The starting design was a nanobody modelled against a YgiT-type zinc finger protein from an Anaerolineales bacterium. Nothing here was measured: every structure and every effect on binding is a computed prediction.

Target: MKDERDICPTCGSEMTDKIIDYSDWNDGHLLVVRDVPVRECQAGGHRFFSARVARALERLFELDRQRKLEPIETMEVPVVKLELVA

Starting nanobody, numbered sequentially: QVQLVESGGGSVQAGGSLRLSCAASGNTSSILGMGWFRQAPGKEREGVAALIRMNRKTYYADSVKGRFTVSLDNAKNTVYLQMNSLKPEDTALYYCAATDYLAYDDPLSEAYYDYWGQGTQVTVSA

Co-folded model of the target and the binder:
């Protein structure tokens, strides 16, 4: 059984393995997950999670919502308001 | 194998509401995301709304934001599309779709969905 595809469904180019940091809003706060494997196409840069990776991320998000996730670090994130000038 | 069955389509006057349902069966544990697509006569099929299990996030086409809501009942493996403030432009055949290979972004692209229902017609009269 194959966990990943060799060809991008969007652009048809070949897929390669890449490791990224994935950040997303979860339950009102920002969660950053390091060392996430993705498949990325060479031509368009389209990225995909395998089912195994997607399920692992889902588990982390669930633990975080339950406040049961043990982070390896935390960070302070500045929040600013965009002010537009003419 | 995943099978998707849509229901809830029909005719309604502009300003009205409808709720579409999509029941999933078969290997439902493999589903990572579900979406709603629509195709009006003479037009290409377009993404309407999507829900991704991983982060529980919902995504909407600009034309339906604020009017349509997608939701998931995990216990029933059923995704819903609540359509409020319907317009004649919403008239289309609505399809439910599912994927077991999750795109990092752009969950409204039909290219990312492997499983499709038969469609349910929504007709909105002026």
């Amino acid at each position: 059984m194959k966990d990943e595809r060799d060809i991008c469904p969007t652009c048809g180019s070949e897929m390669t393995d890449k490791i990224i940091d994935y950040s997303d809003w979860n339950d009102g706060h920002l969660l950053v997950v390091r060392d996430v494997p993705v498949r990325e196409c060479q031509a368009g840069g389209h990225r995909f999670f395998s089912a195994r990776v997607a399920r692992a991320l889902e588990r982390l998000f669930e633990l975080d919502r339950q406040r049961k996730l043990e982070p390896i670090e935390t960070m302070e994130v500045p929040v600013v308001k965009l002010e537009l000038v003419a | 194998q995943v099978q998707l069955v849509e229901s809830g389509g029909g005719s309604v006057q502009a300003g009205g509401s409808l709720r579409l349902s999509c029941a999933a069966s078969g290997n439902t544990s493999s589903i990572l995301g579900m979406g709603w697509f629509r195709q009006a006569p003479g037009k290409e099929r377009e993404g309407v709304a999507a829900l991704i299990r991983m982060n529980r996030k919902t995504y909407y086409a600009d034309s339906v934001k604020g009017r349509f809501t997608v939701s998931l009942d995990n216990a029933k493996n059923t995704v819903y599309l609540q359509m409020n403030s319907l317009k004649p432009e919403d008239t289309a055949l609505y399809y439910c779709a599912a994927t077991d290979y999750l795109a990092y972004d752009d969950p409204l692209s039909e290219a990312y969905y492997d499983y499709w229902g038969q469609g349910t017609q929504v007709t909105v009269s002026a």

All three binding loops touched the target. CDR3 ran along the target strand containing Arg47, Phe48 and Phe49 and reached the Pro9–Thr10 loop, while its Asp100 and Asp114 paired with the target's Arg5. CDR1 rested on a helix, and CDR2 spanned that helix and the strand carrying the target's Tyr22 and Asp24.

## Design 1

According to the structural model, L32E+R53L+Y104F sharply decreased binding. No reliable pose emerged, so explanations are tentative. The substitutions put a charge where Leu32 had met the target's Ala51 and Ala54, removed Arg53's salt bridge to target Glu58, and took the hydroxyl off Tyr104. The starting design remained the incumbent, the best so far.

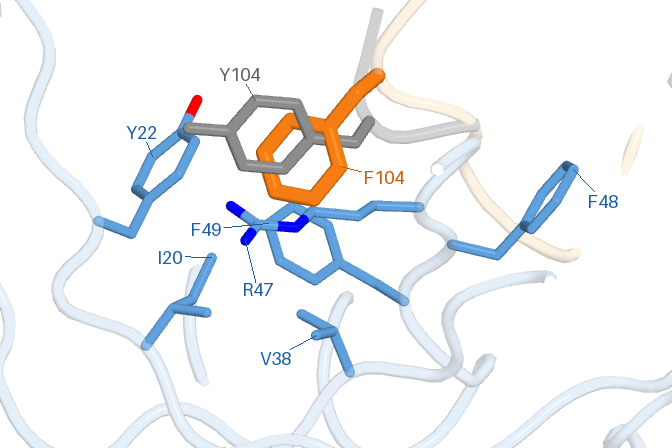
Y104F near target Ile20, Tyr22, Arg47 and Phe49, with the old side chain gray, the new one orange and target residues blue. Throughout, dashed lines are the polar contacts of just the one model drawn; some don't hold up in repeat predictions, and the text doesn't count them.

## Design 2

L102R+Y112M was predicted to impair binding and was dropped. Leu102 had lain against the target's Phe49, and Tyr112 against its Pro9, Thr10 and Phe48. Arginine may suit that greasy spot poorly, and methionine lacks the hydroxyl for a hydrogen bond to Thr10, but the variant's placement was uncertain.

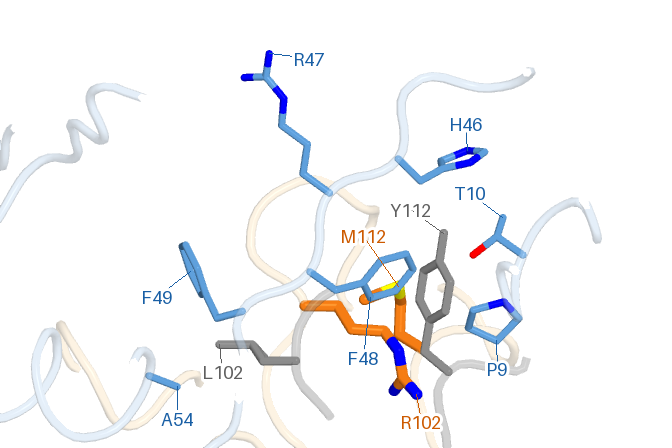
L102R+Y112M with target Pro9, Thr10, Phe48 and Phe49.

## Design 3

The S30R+L32V+Y112D variant showed poorer predicted binding, with no dependable pose, and was discarded. Ser30 had grazed the target's Arg55, so an arginine there might be repelled. Valine also shortened the helix contact at 32, and aspartate replaced a packing ring with a charge.

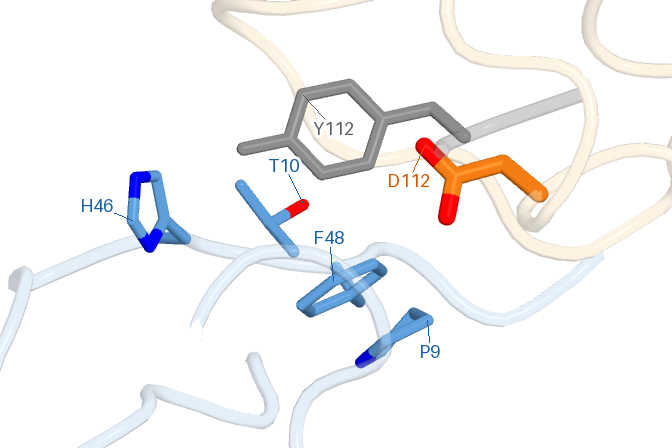
Y112D beside target Pro9, Thr10 and Phe48.

## Design 4

The modelled interaction of M54F+R56G lost strength against the incumbent, which stayed. Met54 had nestled among the target's Tyr22, Phe49 and Leu57, while Arg56 had leaned on target Arg65 despite their like charges. Without a trustworthy pose, the bulkier ring and the missing side chain could not be judged separately.

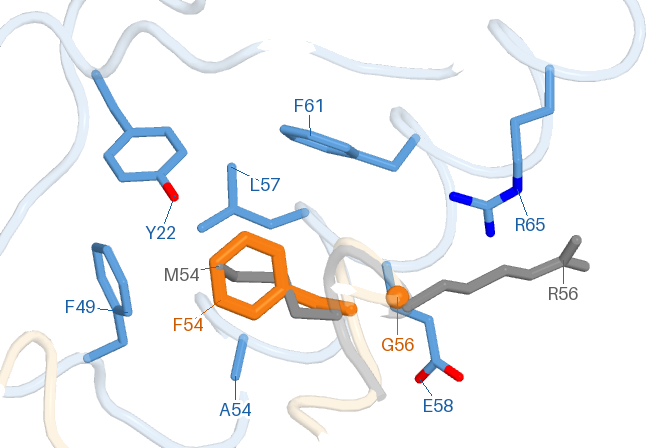
M54F+R56G with target Tyr22, Phe49, Leu57 and Arg65.

## Design 5

L32F+R53H+L102N+Y104F was predicted to bind far less strongly than the incumbent and was set aside. It could not be placed confidently. Like design 1, it gave up the arginine that paired with target Glu58, and it also put polar asparagine beside target Phe49.

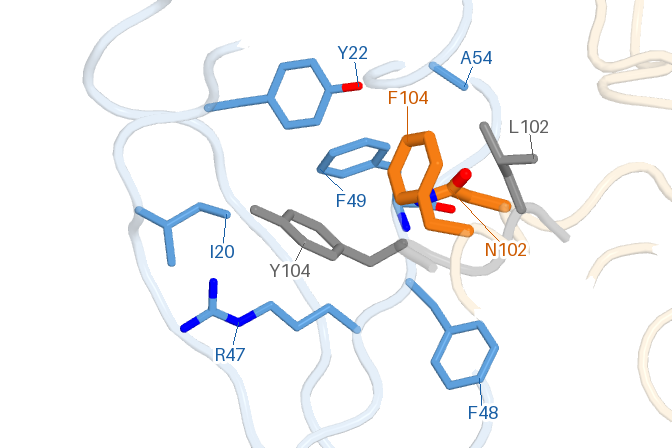
Y104F+L102N near target Tyr22, Arg47 and Phe49.

## Design 6

In the model, Y101R+Y104W decreased binding, leaving the incumbent in place. Tyr101 had packed against the target's Arg5, Phe48 and Ser50. A positive charge near Arg5 or extra bulk at 104 could have hurt, though the pose was too uncertain to tell.

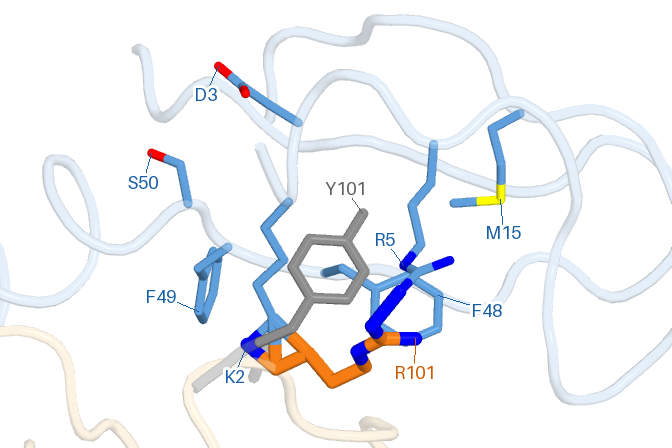
Y101R near target Arg5, Phe48 and Ser50.

## Design 7

S30I+L102V+Y104L+Y112N was predicted to improve binding and became the incumbent. Val102 and Leu104 kept their backbone hydrogen bonds to the target's Phe49 and Arg47, although Val102 no longer packed against Phe49 and Leu104 gave up target Ile20 and Tyr22. Asn112 preserved the hydrogen bond to target Thr10, and Ile30 only brushed target Arg55.

Nearby, the binder's Tyr101 reached target Phe49, and its Asp105 bonded to the backbone of target Arg47. Smaller side chains may have let CDR3 settle better, but no single substitution can take the credit.

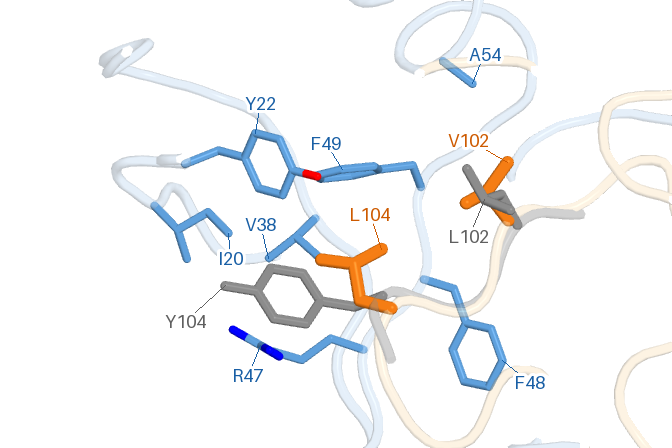
Y104L+L102V along target Arg47, Phe48 and Phe49.

## Design 8

The S29Y+I30E+Y101S variant showed much poorer computed binding and was rejected, with no convincing pose. Positions 29 and 30 had only skimmed the target's Arg55. Losing Tyr101's broad contact with target Arg5, Phe48, Phe49 and Ser50 seems the likelier cause.

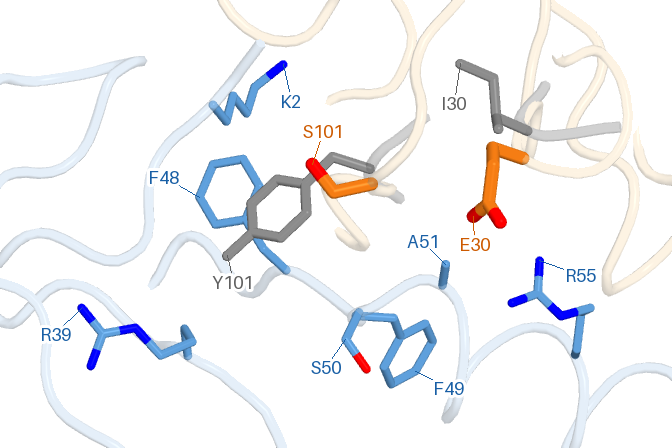
Y101S+I30E with target Phe48, Phe49, Ser50 and Arg55.

## Design 9

With R53Q+D105P, the predicted interaction lost strength, and the incumbent stood. Neutral Gln53 scarcely reached the target's Glu58, where arginine had formed a salt bridge. Pro105 touched target His46 but gave up aspartate's salt bridge and hydrogen bond to target Arg47. Either loss could have contributed.

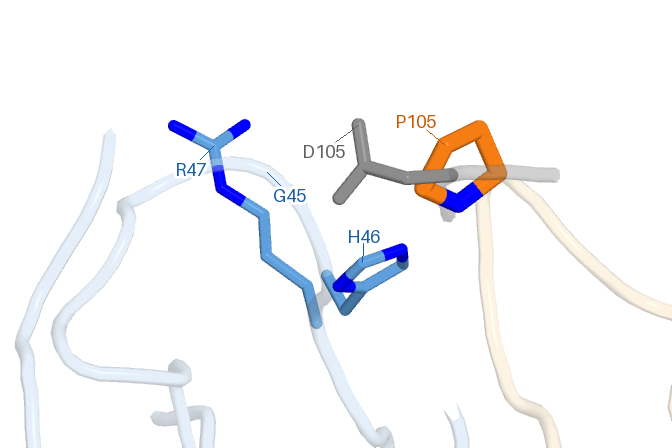
D105P beside target His46 and Arg47.

## Design 10

M54F+D106N was expected to bind more strongly than the incumbent and replaced it. Phe54 kept methionine's contacts with the target's Tyr22, Phe49, Leu57 and Phe61, and exchanged Ala54 for Glu58. A ring plausibly suits so aromatic a pocket. Asn106 added a hydrogen bond to target Thr10, where aspartate had made no lasting contact.

M54F had also appeared in design 4, so that setback may have come from R56G or from the different CDR3.

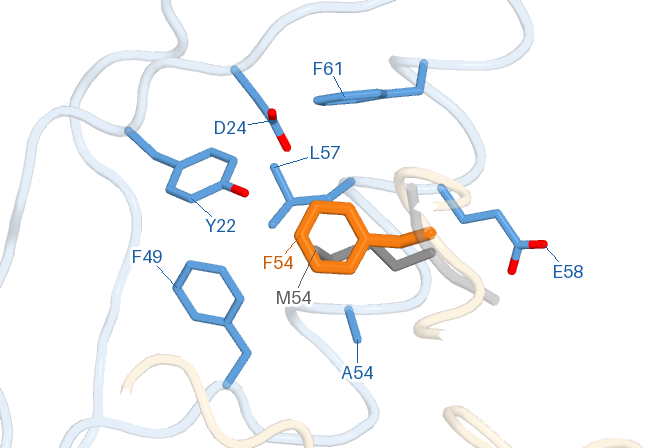
M54F among target Tyr22, Phe49, Leu57 and Phe61.

## Design 11

According to the model, S29D+Y101R+D105S decreased binding, so it was not kept. Arg101 still packed against the target's Phe48 but brought positive charge close to its Arg5. Ser105 lost aspartate's bonds to target Arg47, Asp29 lost serine's backbone hydrogen bond to target Arg55, and the binder's Asn106 let go of target Thr10.

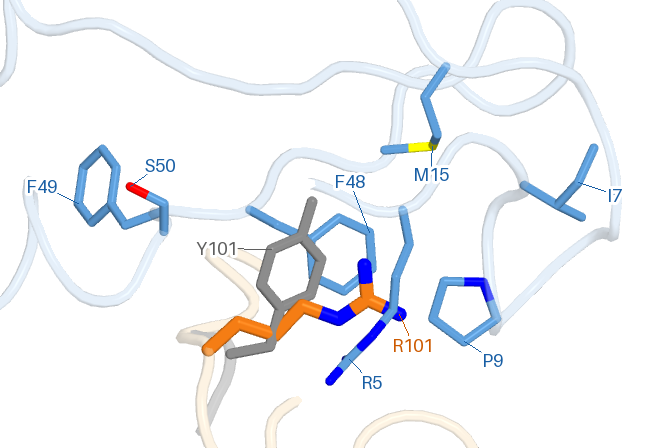
Y101R with target Arg5, Pro9 and Phe48.

## Design 12

I30E+D100V+L104I made little difference to predicted binding, and the incumbent stayed. Ile104 kept the backbone bond to the target's Arg47 and added contact with its Phe48, while Glu30 formed no salt bridge with target Arg55. Val100 sacrificed the salt bridge to target Arg5, which was apparently dispensable or compensated for.

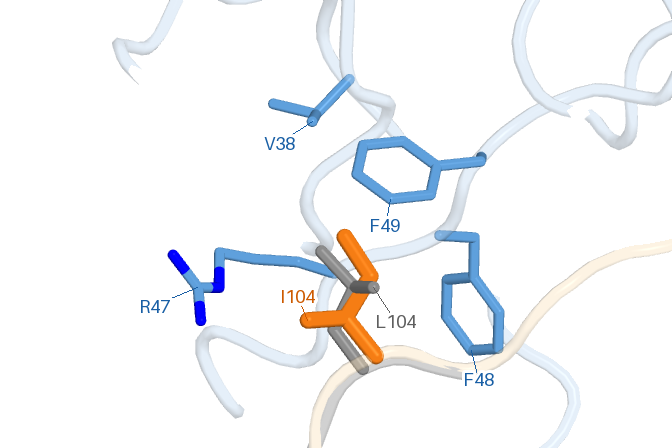
L104I against target Arg47, Phe48 and Phe49.

## Design 13

The I30D+L32V+M34T+D105F variant showed essentially unchanged predicted binding and was not adopted. Asp30 gained a salt bridge to the target's Arg55, Val32 kept leucine's helix contacts, and position 34 stayed out of the interface. Phe105 traded the bonds to target Arg47 for packing on Thr10, His46 and Phe48, while the binder's Asn106 and Asn112 lost their hydrogen bonds to Thr10. Gains and losses may have cancelled.

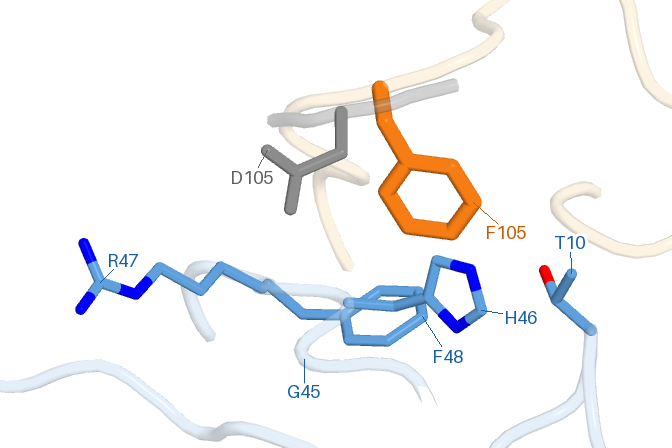
D105F near target Thr10, His46 and Phe48.

## Design 14

The computed interaction of R56E+Y101I+N112Q lost a great deal of strength against the incumbent, which remained. Glu56 turned a like-charge pairing with the target's Arg65 into a salt bridge. However, Ile101 missed target Phe49 and Ser50, and the longer Gln112 lost the bond to target Thr10, as did the binder's Asn106. One attractive charge pair did not rescue the design.

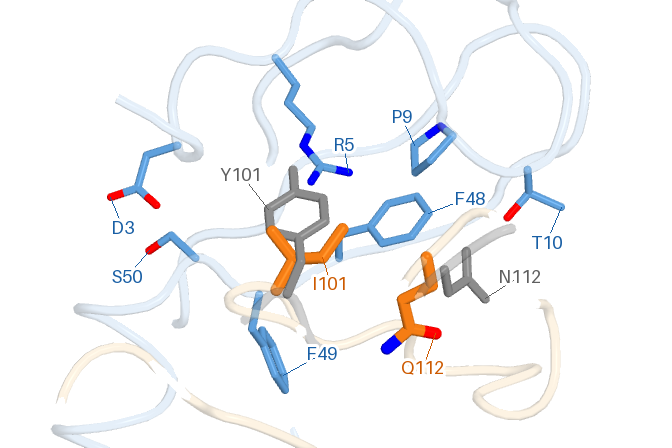
Y101I+N112Q with target Arg5, Thr10, Phe48 and Phe49.

## Design 15

L32Y+N55L+A111H was predicted to bind less strongly than the incumbent and was dropped. Tyr32 left the target's Ala51 and hydrogen-bonded to its Glu58, while His111, like alanine, hardly touched the target. Leu55 could not keep asparagine's hydrogen bond to target Asp24, and the binder's Phe54 lost target Tyr22 and Phe61. This disturbance of CDR2 may explain the decline.

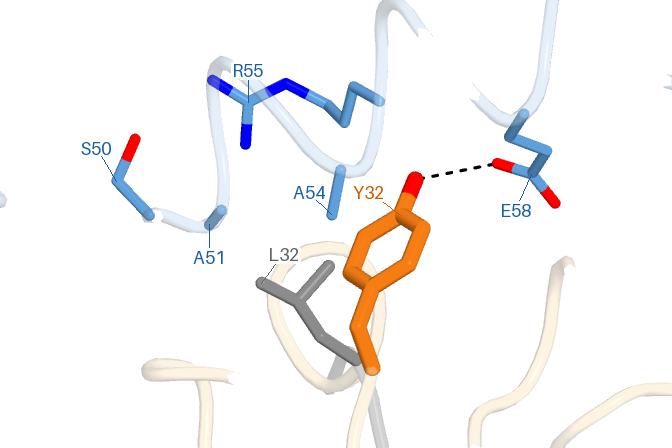
L32Y beside target Ala51, Ala54, Arg55 and Glu58.

## Design 16

In the structural model, S29D+I30D+P107Q increased binding, making this the incumbent. Asp30 formed a salt bridge with the target's Arg55, while Asp29 lost serine's backbone bond to it. Gln107, like proline, made no stable contact. The binder's Asp100 gained a backbone bond to target Ala51, though its Asp105 loosened from target Arg47.

Negative charge near Arg55 plausibly helped, but each aspartate had appeared before without an overall gain, so the credit belongs to the combination.

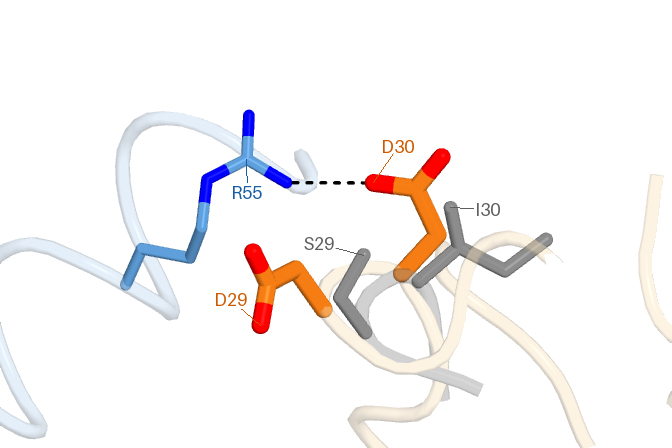
I30D+S29D beside target Arg55.

## Design 17

D29K+D30W+R56Y+Y101I was expected to impair binding severely and was rejected. Lys29 and Trp30 made backbone hydrogen bonds with the target's Arg55, but the salt bridge was gone. Tyr56 lost the salt bridge that Arg56 made with target Glu62 in the incumbent. Ile101 kept target Arg5 and Phe48 but lost Pro9, Arg39 and Ser50, and the binder's Lys57 parted from target Asp24.

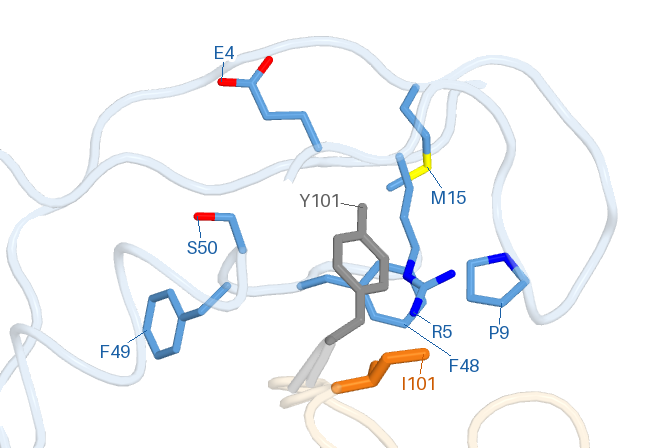
Y101I with target Arg5, Pro9, Phe48 and Ser50.

## What the predictions favor

Design 16 was the best overall, with a confidently modelled interface and far better predicted binding than the start. It carried S29D+S30D+M54F+L102V+Y104L+D106N+P107Q+Y112N.

Final nanobody: QVQLVESGGGSVQAGGSLRLSCAASGNTDDILGMGWFRQAPGKEREGVAALIRFNRKTYYADSVKGRFTVSLDNAKNTVYLQMNSLKPEDTALYYCAATDYVALDNQLSEANYDYWGQGTQVTVSA

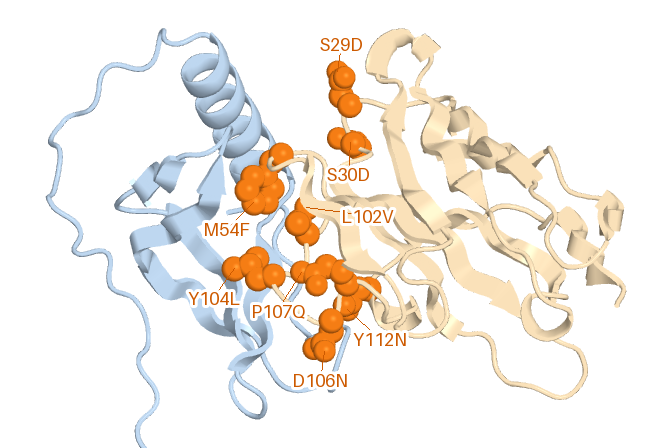
The final complex, with the target pale blue, the binder pale orange and side chains that differ from the start as orange spheres.

Substitutions always came in groups, so each preference is an inference. In CDR3, the predictions favored backbone pairing with the target's Arg47–Phe49 strand, with aliphatic side chains at binder positions 102 and 104. They also favored tyrosine at 101, spread across target Arg5 and Phe48, and asparagine at 112, bonded to target Thr10.

In CDR2, they favored phenylalanine at 54 for the target's aromatic pocket, ringed by polar residues: Arg53 for target Glu58, Arg56 for target Glu62, and Asn55 and Lys57 for target Asp24. In CDR1, they favored a modest hydrophobic residue at 32 and aspartate at 30, facing target Arg55.

The predictions argued against positive charge beside the target's Arg5 or Arg55, and against replacing the binder's Arg53, Arg56 or Tyr101: every design that changed one of those three fared worse.